# Side-chain changes in an antibody against a Rotaria TLDc domain-containing protein

The starting design is an antibody Fv, a pair of heavy-chain and light-chain variable domains, modelled against a TLDc domain-containing protein from Rotaria.

Target sequence: MLINRSFRTSKKWSLIYKATEHDFSSDDFHRLCDNHGAILTLIETRRRLHRRKHDSIFGGYTTVPWSSQHRFHHDPQAFLFQLSQDDIIRFHLRSNDQIAVSHYPETGPVFGLNDIYICDRSNQCKLSHSKFPYSYEDLEENGKGRKTFSKSNHFFVHEIEVYTAIA

Starting design: VH: QVQLQESGPGLVKPSETLSLTCTVSGGSIDVGIWSWVRQPPGKGLEWIGYIIFHFQKNYNPSLKSRLTISVDMSKSQFSLTLSSATAADTAVYYCARFNLFRRDYEEDYWGQGTLVTVSS VL: DIVMTQSPLSLPVTPGEPASISCRSSQSLLDIDGINYLAWYLQKPGQSPQLLIYLNSNRASGVPDRFSGSGSGTDFTLKISRVEAEDVGVYYCMQYGQGPFTFGQGTRLEIK

The predicted pose of the binder on its target:
């Protein structure tokens, strides 16, 4: 799988949600993703050039299952990532005491305290945004600060894929 | 050094809209968990709701149908409106910046509180 | 809604003696991340609430080490190892693991 090559791991992953197949609504995201084990979430944004490859693929990993409760969770094993050409850039929590994920019943996946925030119907609504770096850090400046995941403060989403690890 | 100060009318007539503003100084309002809490006279504390980064709102369900929390980033203020006020809404209203979810605790900041009386 | 029940509601204490305040939740506050999302506040007369304990057992900045929080699940305790005159006020527990966030009724600590 592209995930295994990108992370240099042999973990087996099961796709549980793909927004272009299951709808971009937060209701469908939660129906399919809530209460599953360790979670890998990939987000793809579209460039304005019609026939070009998509601008970026980014996301996060957490051991905390998604939920429909209004909650915040710690997770020392969580990280964010960006795929750049054939490379992966990881962004770790500033400390183990940071909020790793935020759960809102009205949204898609949210990492940190809005380091990555995916709104409801994110393909139709430009309310997705990134406050990165906030809970997660960009120590080596491998990202572009607040422009790491999108050139604008708010963005449309082209695809969301959520995977759970298979034991 | 973040400081919060509530302002607004101290007296509201029944059925009118209760409206309060919290002015934030010494920090950015763009970032944080900005909350309202109230305390009826002689009673305990009641959480009203919060707004995160001027986008995500979480309201007490008992108030949700009458409640709006919003942010004015240009004035460094966040606001509370509660429509159709009744005598049960008489309380001291506090604004606060919560930071309770992180193990590397940063300070909570609370305003001094302002009494709002709902009376004819 | 998670109901928080404090006991006692009134706590007269002789200065220098220990005090203990109990807080019980109607549902477990232990989250899947292994953390109990419980806080303790002190409201001194005429003042805003001030945070004493967060995440069940962590003291807020500037809070003396005579204050400690413990417990898990549905049963939580705030202990004051030696009560000082400055500790007078109303103590509230609050759960913030699940909305709506809810407070206990308060425990009024008074010097006897």
């Amino acid at each position: 799988m592209l995930i295994n090559r990108s992370f240099r791991t042999s973990k087996k992953w099961s796709l549980i949600y793909k927004a272009t197949e299951h709808d971009f609504s937060s209701d469908d995201f939660h129906r399919l993703c809530d209460n599953h084990g360790a979670i890998l979430t990939l987000i793809e944004t579209r460039r304005r050039l019609h026939r070009r490859k998509h601008d970026s693929i980014f996301g996060g990993y957490t051991t905390v299952p998604w939920s429909s409760q209004h909650r915040f969770h710690h997770d020392p094993q969580a990280f964010l990532f960006q795929l750049s050409q054939d490379d992966i850039i990881r962004f770790h929590l500033r400390s183990n005491d940071q909020i790793a994920v935020s759960h809102y019943p009205e949204t898609g996946p949210v990492f940190g305290l809005n380091d990555i925030y995916i709104c409801d119907r994110s393909n139709q609504c430009k309310l997705s945004h990134s406050k990165f770096p906030y809970s997660y850090e960009d120590l080596e400046e491998n990202g572009k600060g607040r422009k790491t995941f999108s050139k604008s403060n708010h963005f449309f989403v082209h695809e969301i894929e959520v995977y759970t690890a298979i034991a | 050094q973040v400081q919060l100060q509530e302002s607004g009318p101290g007296l509201v007539k029944p059925s009118e809209t209760l409206s309060l503003t919290c002015t934030v100084s010494g920090g950015s309002i763009d970032v944080g968990i900005w909350s309202w809490v109230r305390q009826p006279p002689g009673k305990g504390l009641e959480w009203i709701g919060y707004i995160i980064f001027h986008f995500q709102k979480n309201y007490n369900p008992s108030l949700k149908s009458r409640l709006t929390i919003s942010v004015d980033m240009s004035k460094s203020q966040f606001s509370l409106t509660l429509s159709s006020a009744t005598a049960a809404d008489t309380a001291v209203y506090y604004c606060a910046r919560f930071n309770l979810f992180r193990r590397d605790y940063e300070e909570d900041y609370w305003g001094q509180g302002t009494l709002v009386t709902v009376s004819s | 809604d998670i109901v928080m029940t404090q006991s006692p509601l009134s706590l007269p204490v002789t200065p220098g003696e220990p005090a203990s305040i109990s807080c019980r939740s109607s549902q477990s506050l232990l989250d899947i991340d292994g953390i109990n999302y419980l806080a303790w506040y002190l409201q001194k007369p005429g003042q805003s609430p001030q945070l004493l304990i967060y995440l069940n057992s962590n003291r807020a900045s500037g809070v003396p080490d005579r204050f400690s929080g413990s417990g898990s699940g549905t049963d939580f305790t705030l202990k004051i190892s030696r009560v000082e005159a400055e500790d007078v006020g109303v103590y509230y527990c609050m759960q913030y693991g699940q909305g709506p966030f809810t407070f206990g009724q308060g425990t009024r600590l008074e010097i006897k």

Every structure here is predicted, and each change's effect is judged from the computed interface, not measured. Numbering runs sequentially along each chain and follows no antibody scheme.

Heavy-chain I33, Y50, I52 and F101 gather around target F72. Light-chain CDR1 lies against its neighbours, target R71, H73 and H74. Heavy-chain CDR2 stretches from target H70 past Y104 and Y117 to H129 and Y134, while heavy-chain CDR3 meets the target loop from D97 to I99.

Each mutant is built on and compared with the incumbent, the best design so far.

## Heavy-chain Q56G, N58V and D104G; light-chain D31Y

This mutant ranks far worse than the starting design. The original heavy-chain Q56 rests against target Y104 and hydrogen-bonds to target Y117, heavy-chain N58 touches target H70, and heavy-chain D104 hydrogen-bonds to target Q98. Light-chain D31 forms a salt bridge with target R71 and a hydrogen bond with target H73. The model cannot place the mutant reliably, so its contacts are unknown and no one change can be blamed.

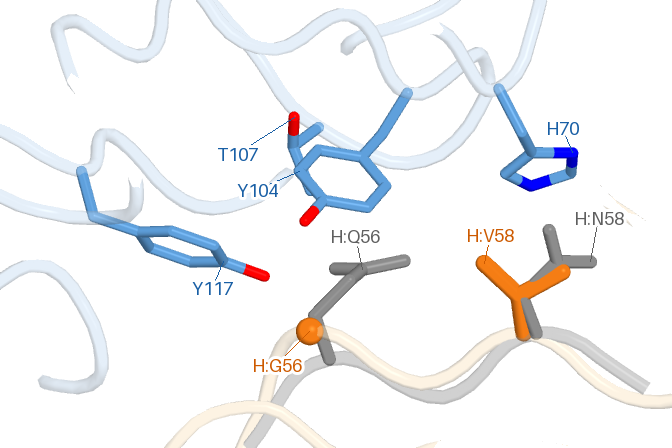
Heavy-chain Q56G and N58V near target H70, Y104 and Y117, with old side chains gray, new ones orange and target residues blue. These views use one predicted model apiece and draw its polar contacts as dashes; only those that persist from model to model count as bonds in the text.

## Heavy-chain V31I and Q56G

These two changes are predicted to impair binding. Heavy-chain V31 lies against target Y134, and isoleucine adds a carbon there, but the mutant's placement is too uncertain to show its fit. Glycine at heavy-chain 56 removes the side chain that reached target Y104 and Y117, and may also loosen the loop.

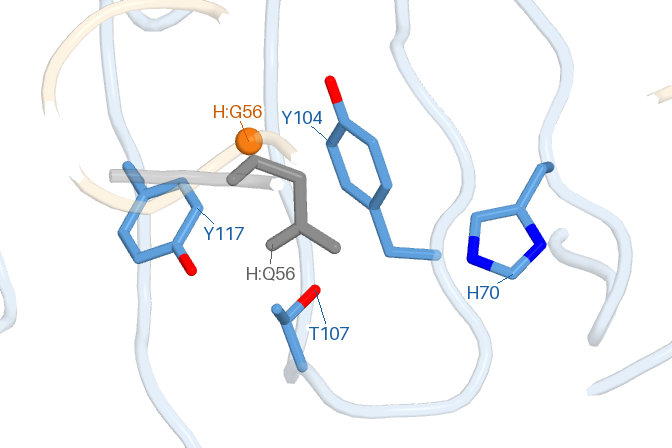
Heavy-chain Q56G near target Y104, T107 and Y117.

## Heavy-chain Q56G and N58V

With this pair, the antibody is far less likely to bind, by the model, and again has no dependable pose. The first mutant's other two changes are therefore not needed for a large drop. Losing heavy-chain Q56, common to all three mutants, is a plausible cause, though it is not tested alone.

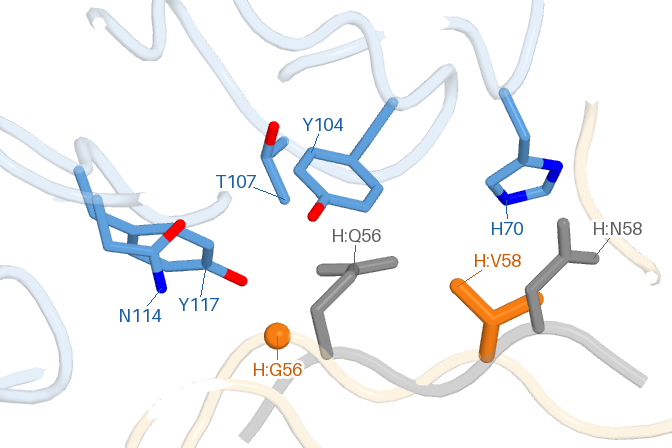
Heavy-chain Q56G and N58V beside target H70, Y104, N114 and Y117.

## Heavy-chain D30R and N58E

The two changes together rank far worse. Heavy-chain D30 only grazes target K131, but arginine would put a positive charge near that lysine. Glutamate at heavy-chain 58 brings a charge to a previously neutral contact with target H70. Either could be costly, and there is no trustworthy pose to distinguish them.

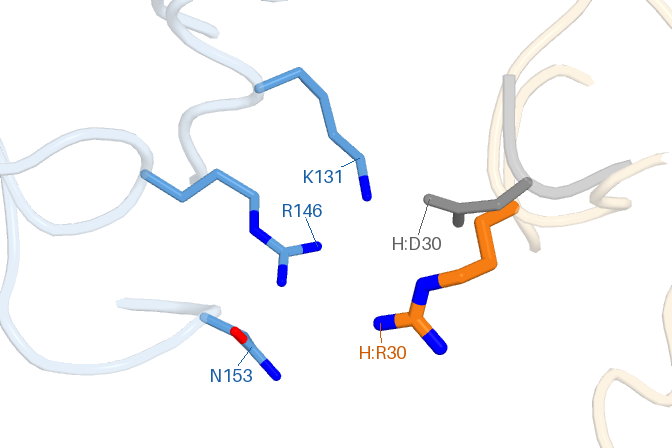
Heavy-chain D30R with target K131, R146 and N153.

## Heavy-chain F101L and D104N; light-chain D33E and I35S

This set is predicted to impair binding severely. In the incumbent, heavy-chain F101 sits against target F72 and I99, and heavy-chain D104 hydrogen-bonds to target Q98. Light-chain I35 touches target H74, whose backbone hydrogen-bonds to light-chain D33. Shrinking two hydrophobic side chains may leave this central patch poorly covered, although the model settles on no clear arrangement.

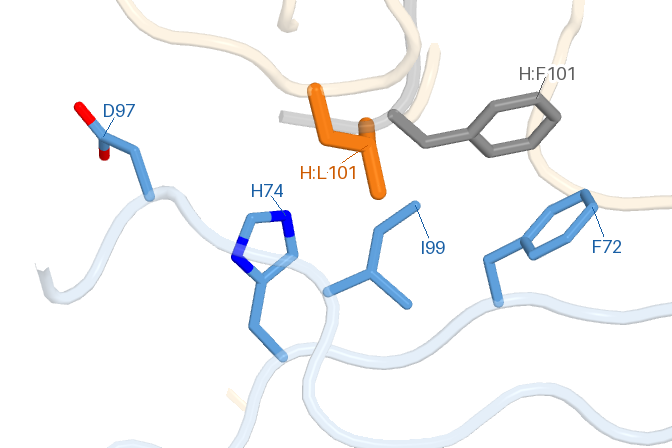
Heavy-chain F101L among target F72, H74, D97 and I99.

## Heavy-chain Q56F and N58L; light-chain I32T and D33K

By the model, this mutant is much less likely to bind, and its position is uncertain. Phenylalanine at heavy-chain 56 offers bulk but cannot reproduce glutamine's hydrogen bond to target Y117. Light-chain D33K reverses the charge beside target H74, while light-chain I32 had only glancing contacts to lose. Their effects cannot be separated from that of heavy-chain N58L.

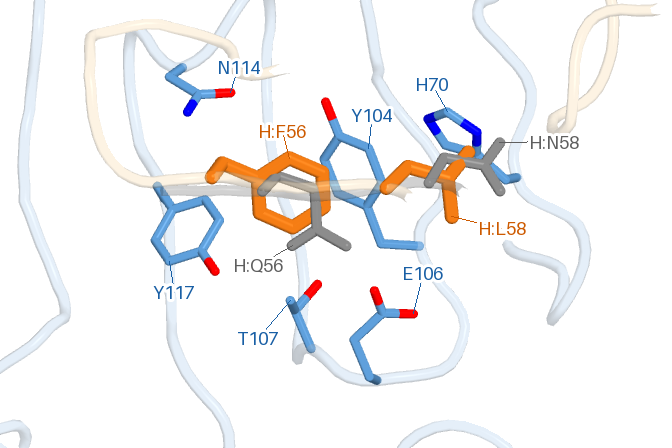
Heavy-chain Q56F and N58L near target H70, Y104, E106 and Y117.

## Heavy-chain Q56G and R103L

This combination ranks far worse and yields no reliable pose. Heavy-chain R103 lies against target D97, and their backbones share a hydrogen bond. Leucine could keep that bond in principle, but gives up a positive charge suited to an acidic neighbour. With heavy-chain Q56 also gone, the arginine's own importance is unresolved.

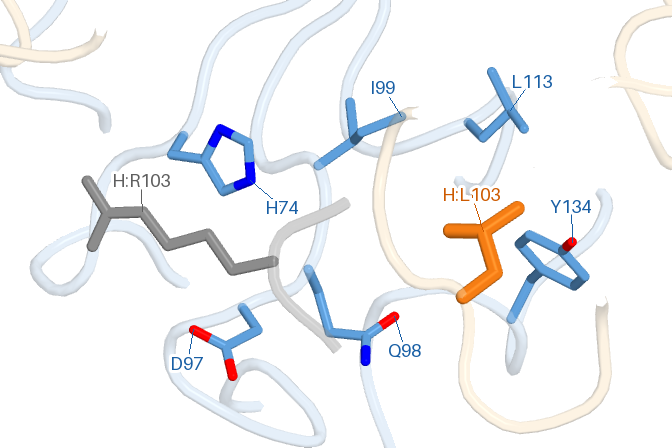
Heavy-chain R103L, with the mutant laid onto the incumbent's pose, near target D97, Q98 and I99.

## Heavy-chain D30N; light-chain D33V

Removing these two acidic groups is predicted to impair binding. Heavy-chain N30 loses the faint contact with target K131. Light-chain V33 leans on target H74, but its nonpolar side chain cannot hydrogen-bond to that residue's backbone as aspartate did. Heavy-chain R102 and D104 also lose their hydrogen bonds to target Q98. These polar losses may explain the drop, and the starting design remains the incumbent.

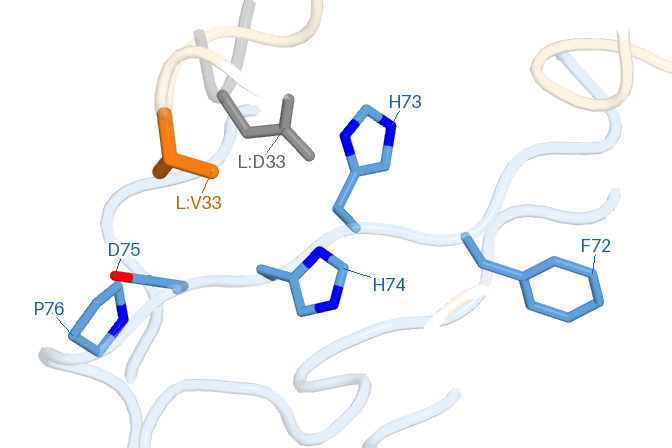
Light-chain D33V beside target H73, H74 and D75.

## Heavy-chain N58V; light-chain F101Y

This pair is predicted to improve binding, and both changes are carried forward. Heavy-chain V58 keeps the contact with target H70, now through a compact nonpolar side chain. Light-chain Y101 just reaches target F72, where phenylalanine had no steady contact. Elsewhere, light-chain I32 gains target V64, while heavy-chain Y50 leaves target F72 and the hydrogen bonds to target Q98 disappear.

Neither change can take sole credit. Still, valine is acceptable here with heavy-chain Q56 intact, which strengthens the suspicion against the earlier glycine.

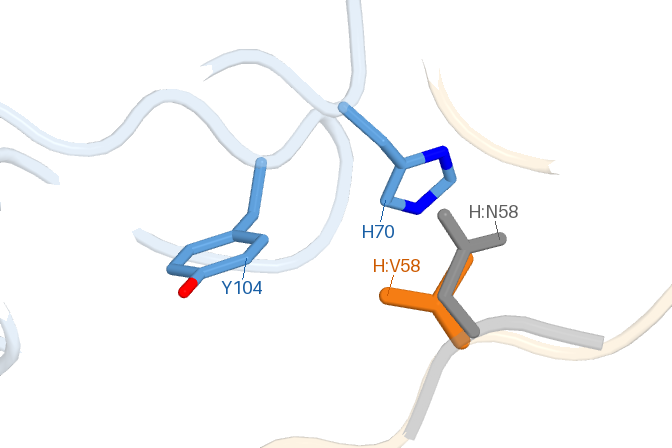
Heavy-chain N58V with target H70 and Y104.

## Heavy-chain F53N, H54E and F55V

With these three changes the design ranks better and becomes the incumbent. Heavy-chain F53 covered target L113, N114, K131 and Y134; asparagine keeps the contact with target K131 and hydrogen-bonds to the backbone of target L113. Heavy-chain V55 retains target H129 and adds Y117. Heavy-chain E54, like the histidine before it, only brushes target K131, though its charge is complementary.

Heavy-chain I52 also gains target L113, so smaller side chains may let this loop sit more snugly.

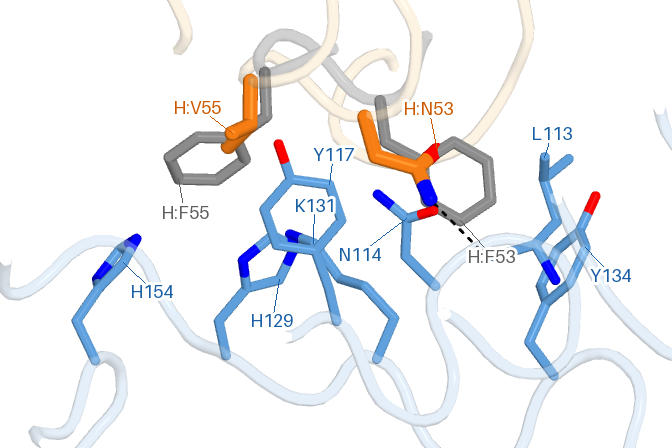
Heavy-chain F53N and F55V among target L113, Y117, H129, K131 and Y134.

## Heavy-chain V31I and D104G; light-chain D31Y and G99A

The model finds this mutant more likely to bind, and all four changes are kept. Heavy-chain I31 extends valine's contact with target Y134 to target L113, N114 and K131. Heavy-chain G104 makes no steady contact, but removes a negative charge that sat close to target D97.

Light-chain Y31 trades aspartate's salt bridge and hydrogen bond for packing against target R71 and H73, whose flat groups suit an aromatic ring. Light-chain A99 keeps a backbone hydrogen bond with target H70 and adds packing there. Fuller contact and less repulsion are plausible reasons for the shared gain. Three of these changes appeared in losing mutants, so a poor combination need not condemn its members.

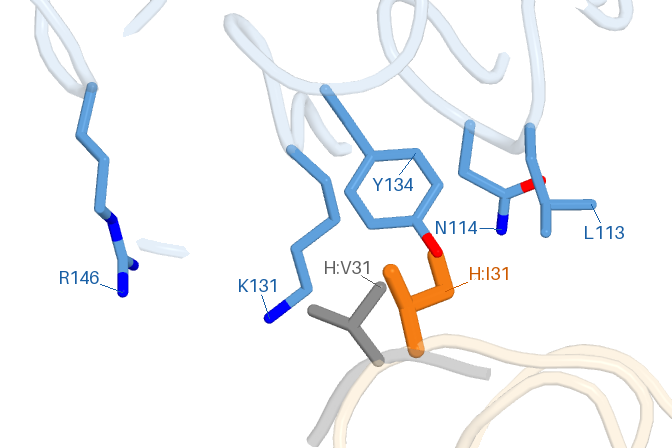
Heavy-chain V31I with target L113, N114, K131 and Y134.

## Heavy-chain I31T and V58I; light-chain D33P and Q98M

These changes rank far worse than the new incumbent. Heavy-chain T31 retains only target Y134, and heavy-chain I58, despite being larger, keeps target H70 but loses Y104. Light-chain P33 gives up the hydrogen bonds to target H73 and H74, and light-chain M98 cannot replace glutamine's bond to target R71. All four positions lose contacts, so the cost may be spread among them.

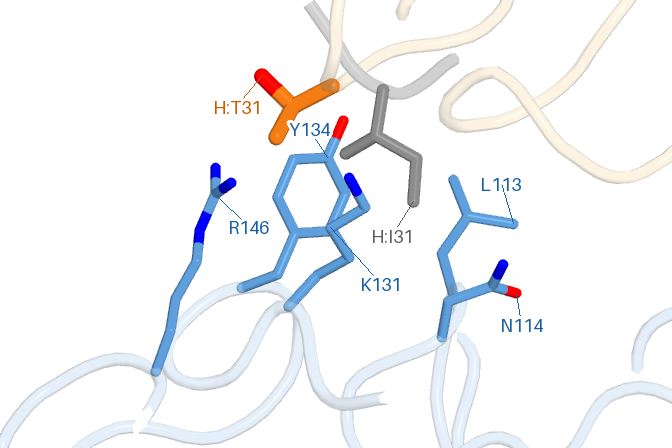
Heavy-chain I31T near target L113, N114, K131 and Y134.

## Heavy-chain I52L; light-chain L55V

This pair is predicted to impair binding greatly. Heavy-chain L52 still meets target L113, and light-chain V55 loses only a slight touch on target H74, which hardly explains so large a drop. The effect may be indirect: heavy-chain I31 loses target L113 and N114, and heavy-chain Y50 loses target F72. Even a change in branching can disturb neighbouring side chains.

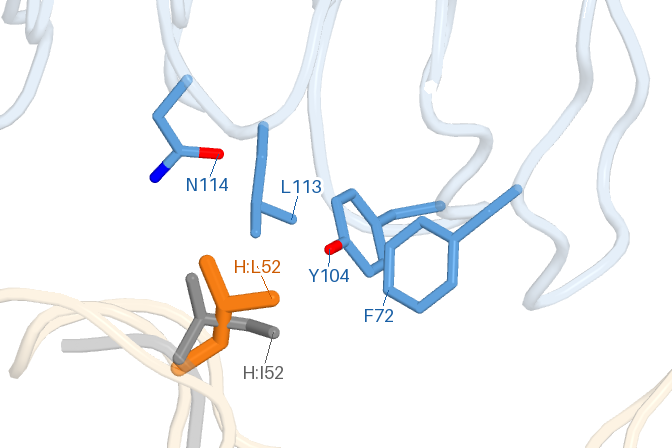
Heavy-chain I52L among target F72, Y104, L113 and N114.

## Light-chain L55N and Y101W

The mutant ranks about the same, so the incumbent stays. Light-chain N55 skims target H74 just as leucine did. The larger ring of light-chain W101 makes fuller contact with target F72, while heavy-chain F101 loses its backbone hydrogen bond to target H74. The gain and loss may offset each other.

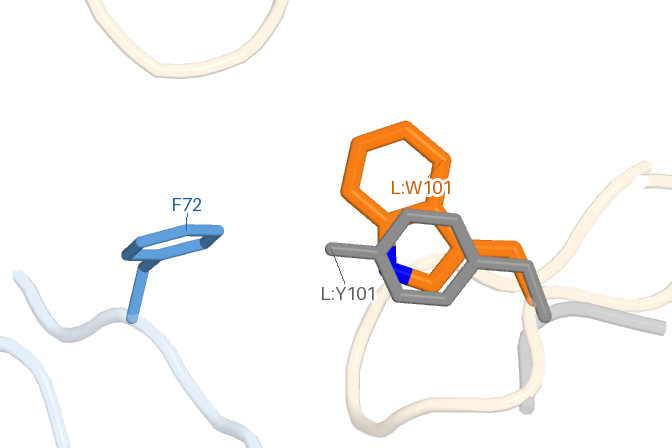
Light-chain Y101W beside target F72.

## Heavy-chain I31V and V58N; light-chain Q98E

Binding is far less likely with this set, according to the model. Both heavy-chain changes restore starting residues: V31 loses target L113 and N114, and N58 loses target Y104. Light-chain E98 turns a hydrogen bond with target R71 into a salt bridge, but light-chain A99 comes away from target H70. The new charge pair apparently does not compensate for the lost contacts.

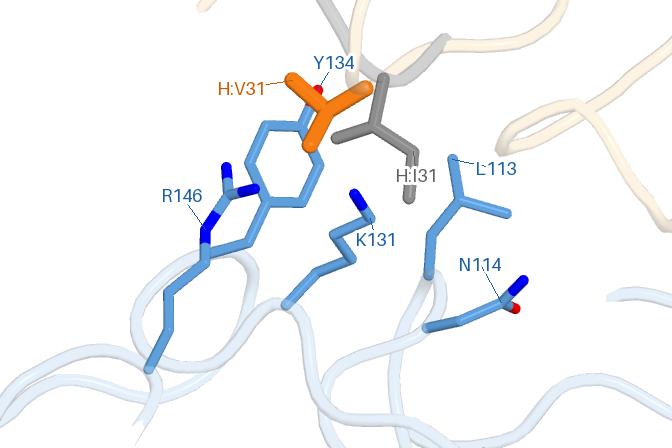
Heavy-chain I31V with target L113, N114, K131 and Y134.

## Heavy-chain R102K; light-chain Y31R and G97N

This mutant ranks worse. Heavy-chain R102 lay against target Q98 and Y134 and hydrogen-bonded to the latter; lysine keeps the charge but makes only faint contacts. Light-chain R31 still touches target H73 and gains a bond to the backbone of target F72, but probably repels target R71. Light-chain N97 remains marginal, like the glycine it replaces. Light-chain D33 also loses its hydrogen bonds to target H73 and H74, which may add to the cost.

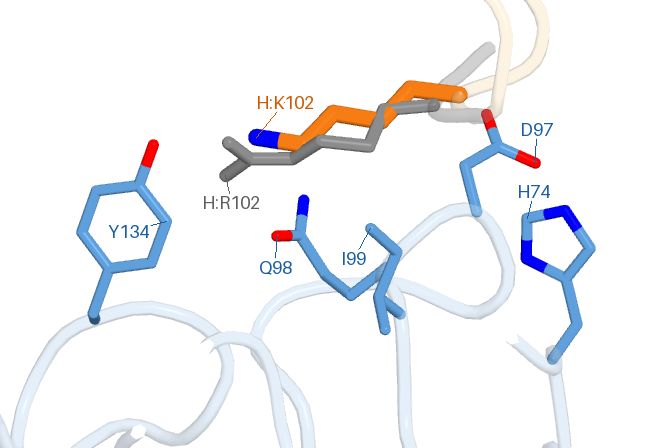
Heavy-chain R102K near target H74, D97, Q98 and Y134.

## The resulting design

The best design carries heavy-chain V31I, F53N, H54E, F55V, N58V and D104G with light-chain D31Y, G99A and F101Y. It ranks far better than the start, and its interface is predicted with confidence.

Final design: VH: QVQLQESGPGLVKPSETLSLTCTVSGGSIDIGIWSWVRQPPGKGLEWIGYIINEVQKVYNPSLKSRLTISVDMSKSQFSLTLSSATAADTAVYYCARFNLFRRGYEEDYWGQGTLVTVSS VL: DIVMTQSPLSLPVTPGEPASISCRSSQSLLYIDGINYLAWYLQKPGQSPQLLIYLNSNRASGVPDRFSGSGSGTDFTLKISRVEAEDVGVYYCMQYGQAPYTFGQGTRLEIK

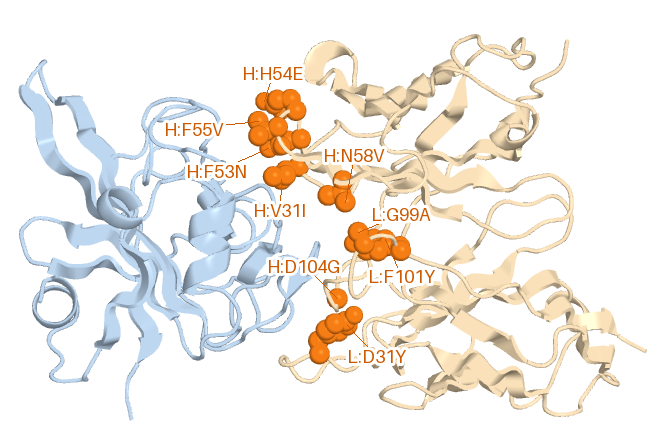
The whole final complex, with the target pale blue, the antibody pale orange and side chains that differ from the start as orange spheres.

## What this target wants from a binder

Because the changes came in groups, preferences at single positions are inferences. The predictions favor hydrophobic cover for target F72, supplied by heavy-chain I33, Y50 and F101. Around it they favor branched aliphatic side chains of the right size: heavy-chain I31 and I52 at target L113, heavy-chain V55 at target Y117, L127 and H129, and heavy-chain V58 at target H70 and Y104.

They also favor well-placed polar groups. Heavy-chain Q56 hydrogen-bonds to target E106 and Y117, heavy-chain N53 to target H129, and heavy-chain R102 to target Y134, while heavy-chain R103 pairs with target D97. Along target H70 to H74, the preferred light-chain residues are a small A99, a hydrogen-bonding Q98, an aromatic Y31 and an acidic D33, supported by light-chain I35 and Y37.

The predictions argue against replacing heavy-chain Q56 or light-chain D33, since every mutant that does so ranks worse. They also suggest avoiding like charges beside target R71 and D97, and treating conservative swaps at heavy-chain I31, I52 and R102 with caution, because shape appears to matter there as well as chemical class.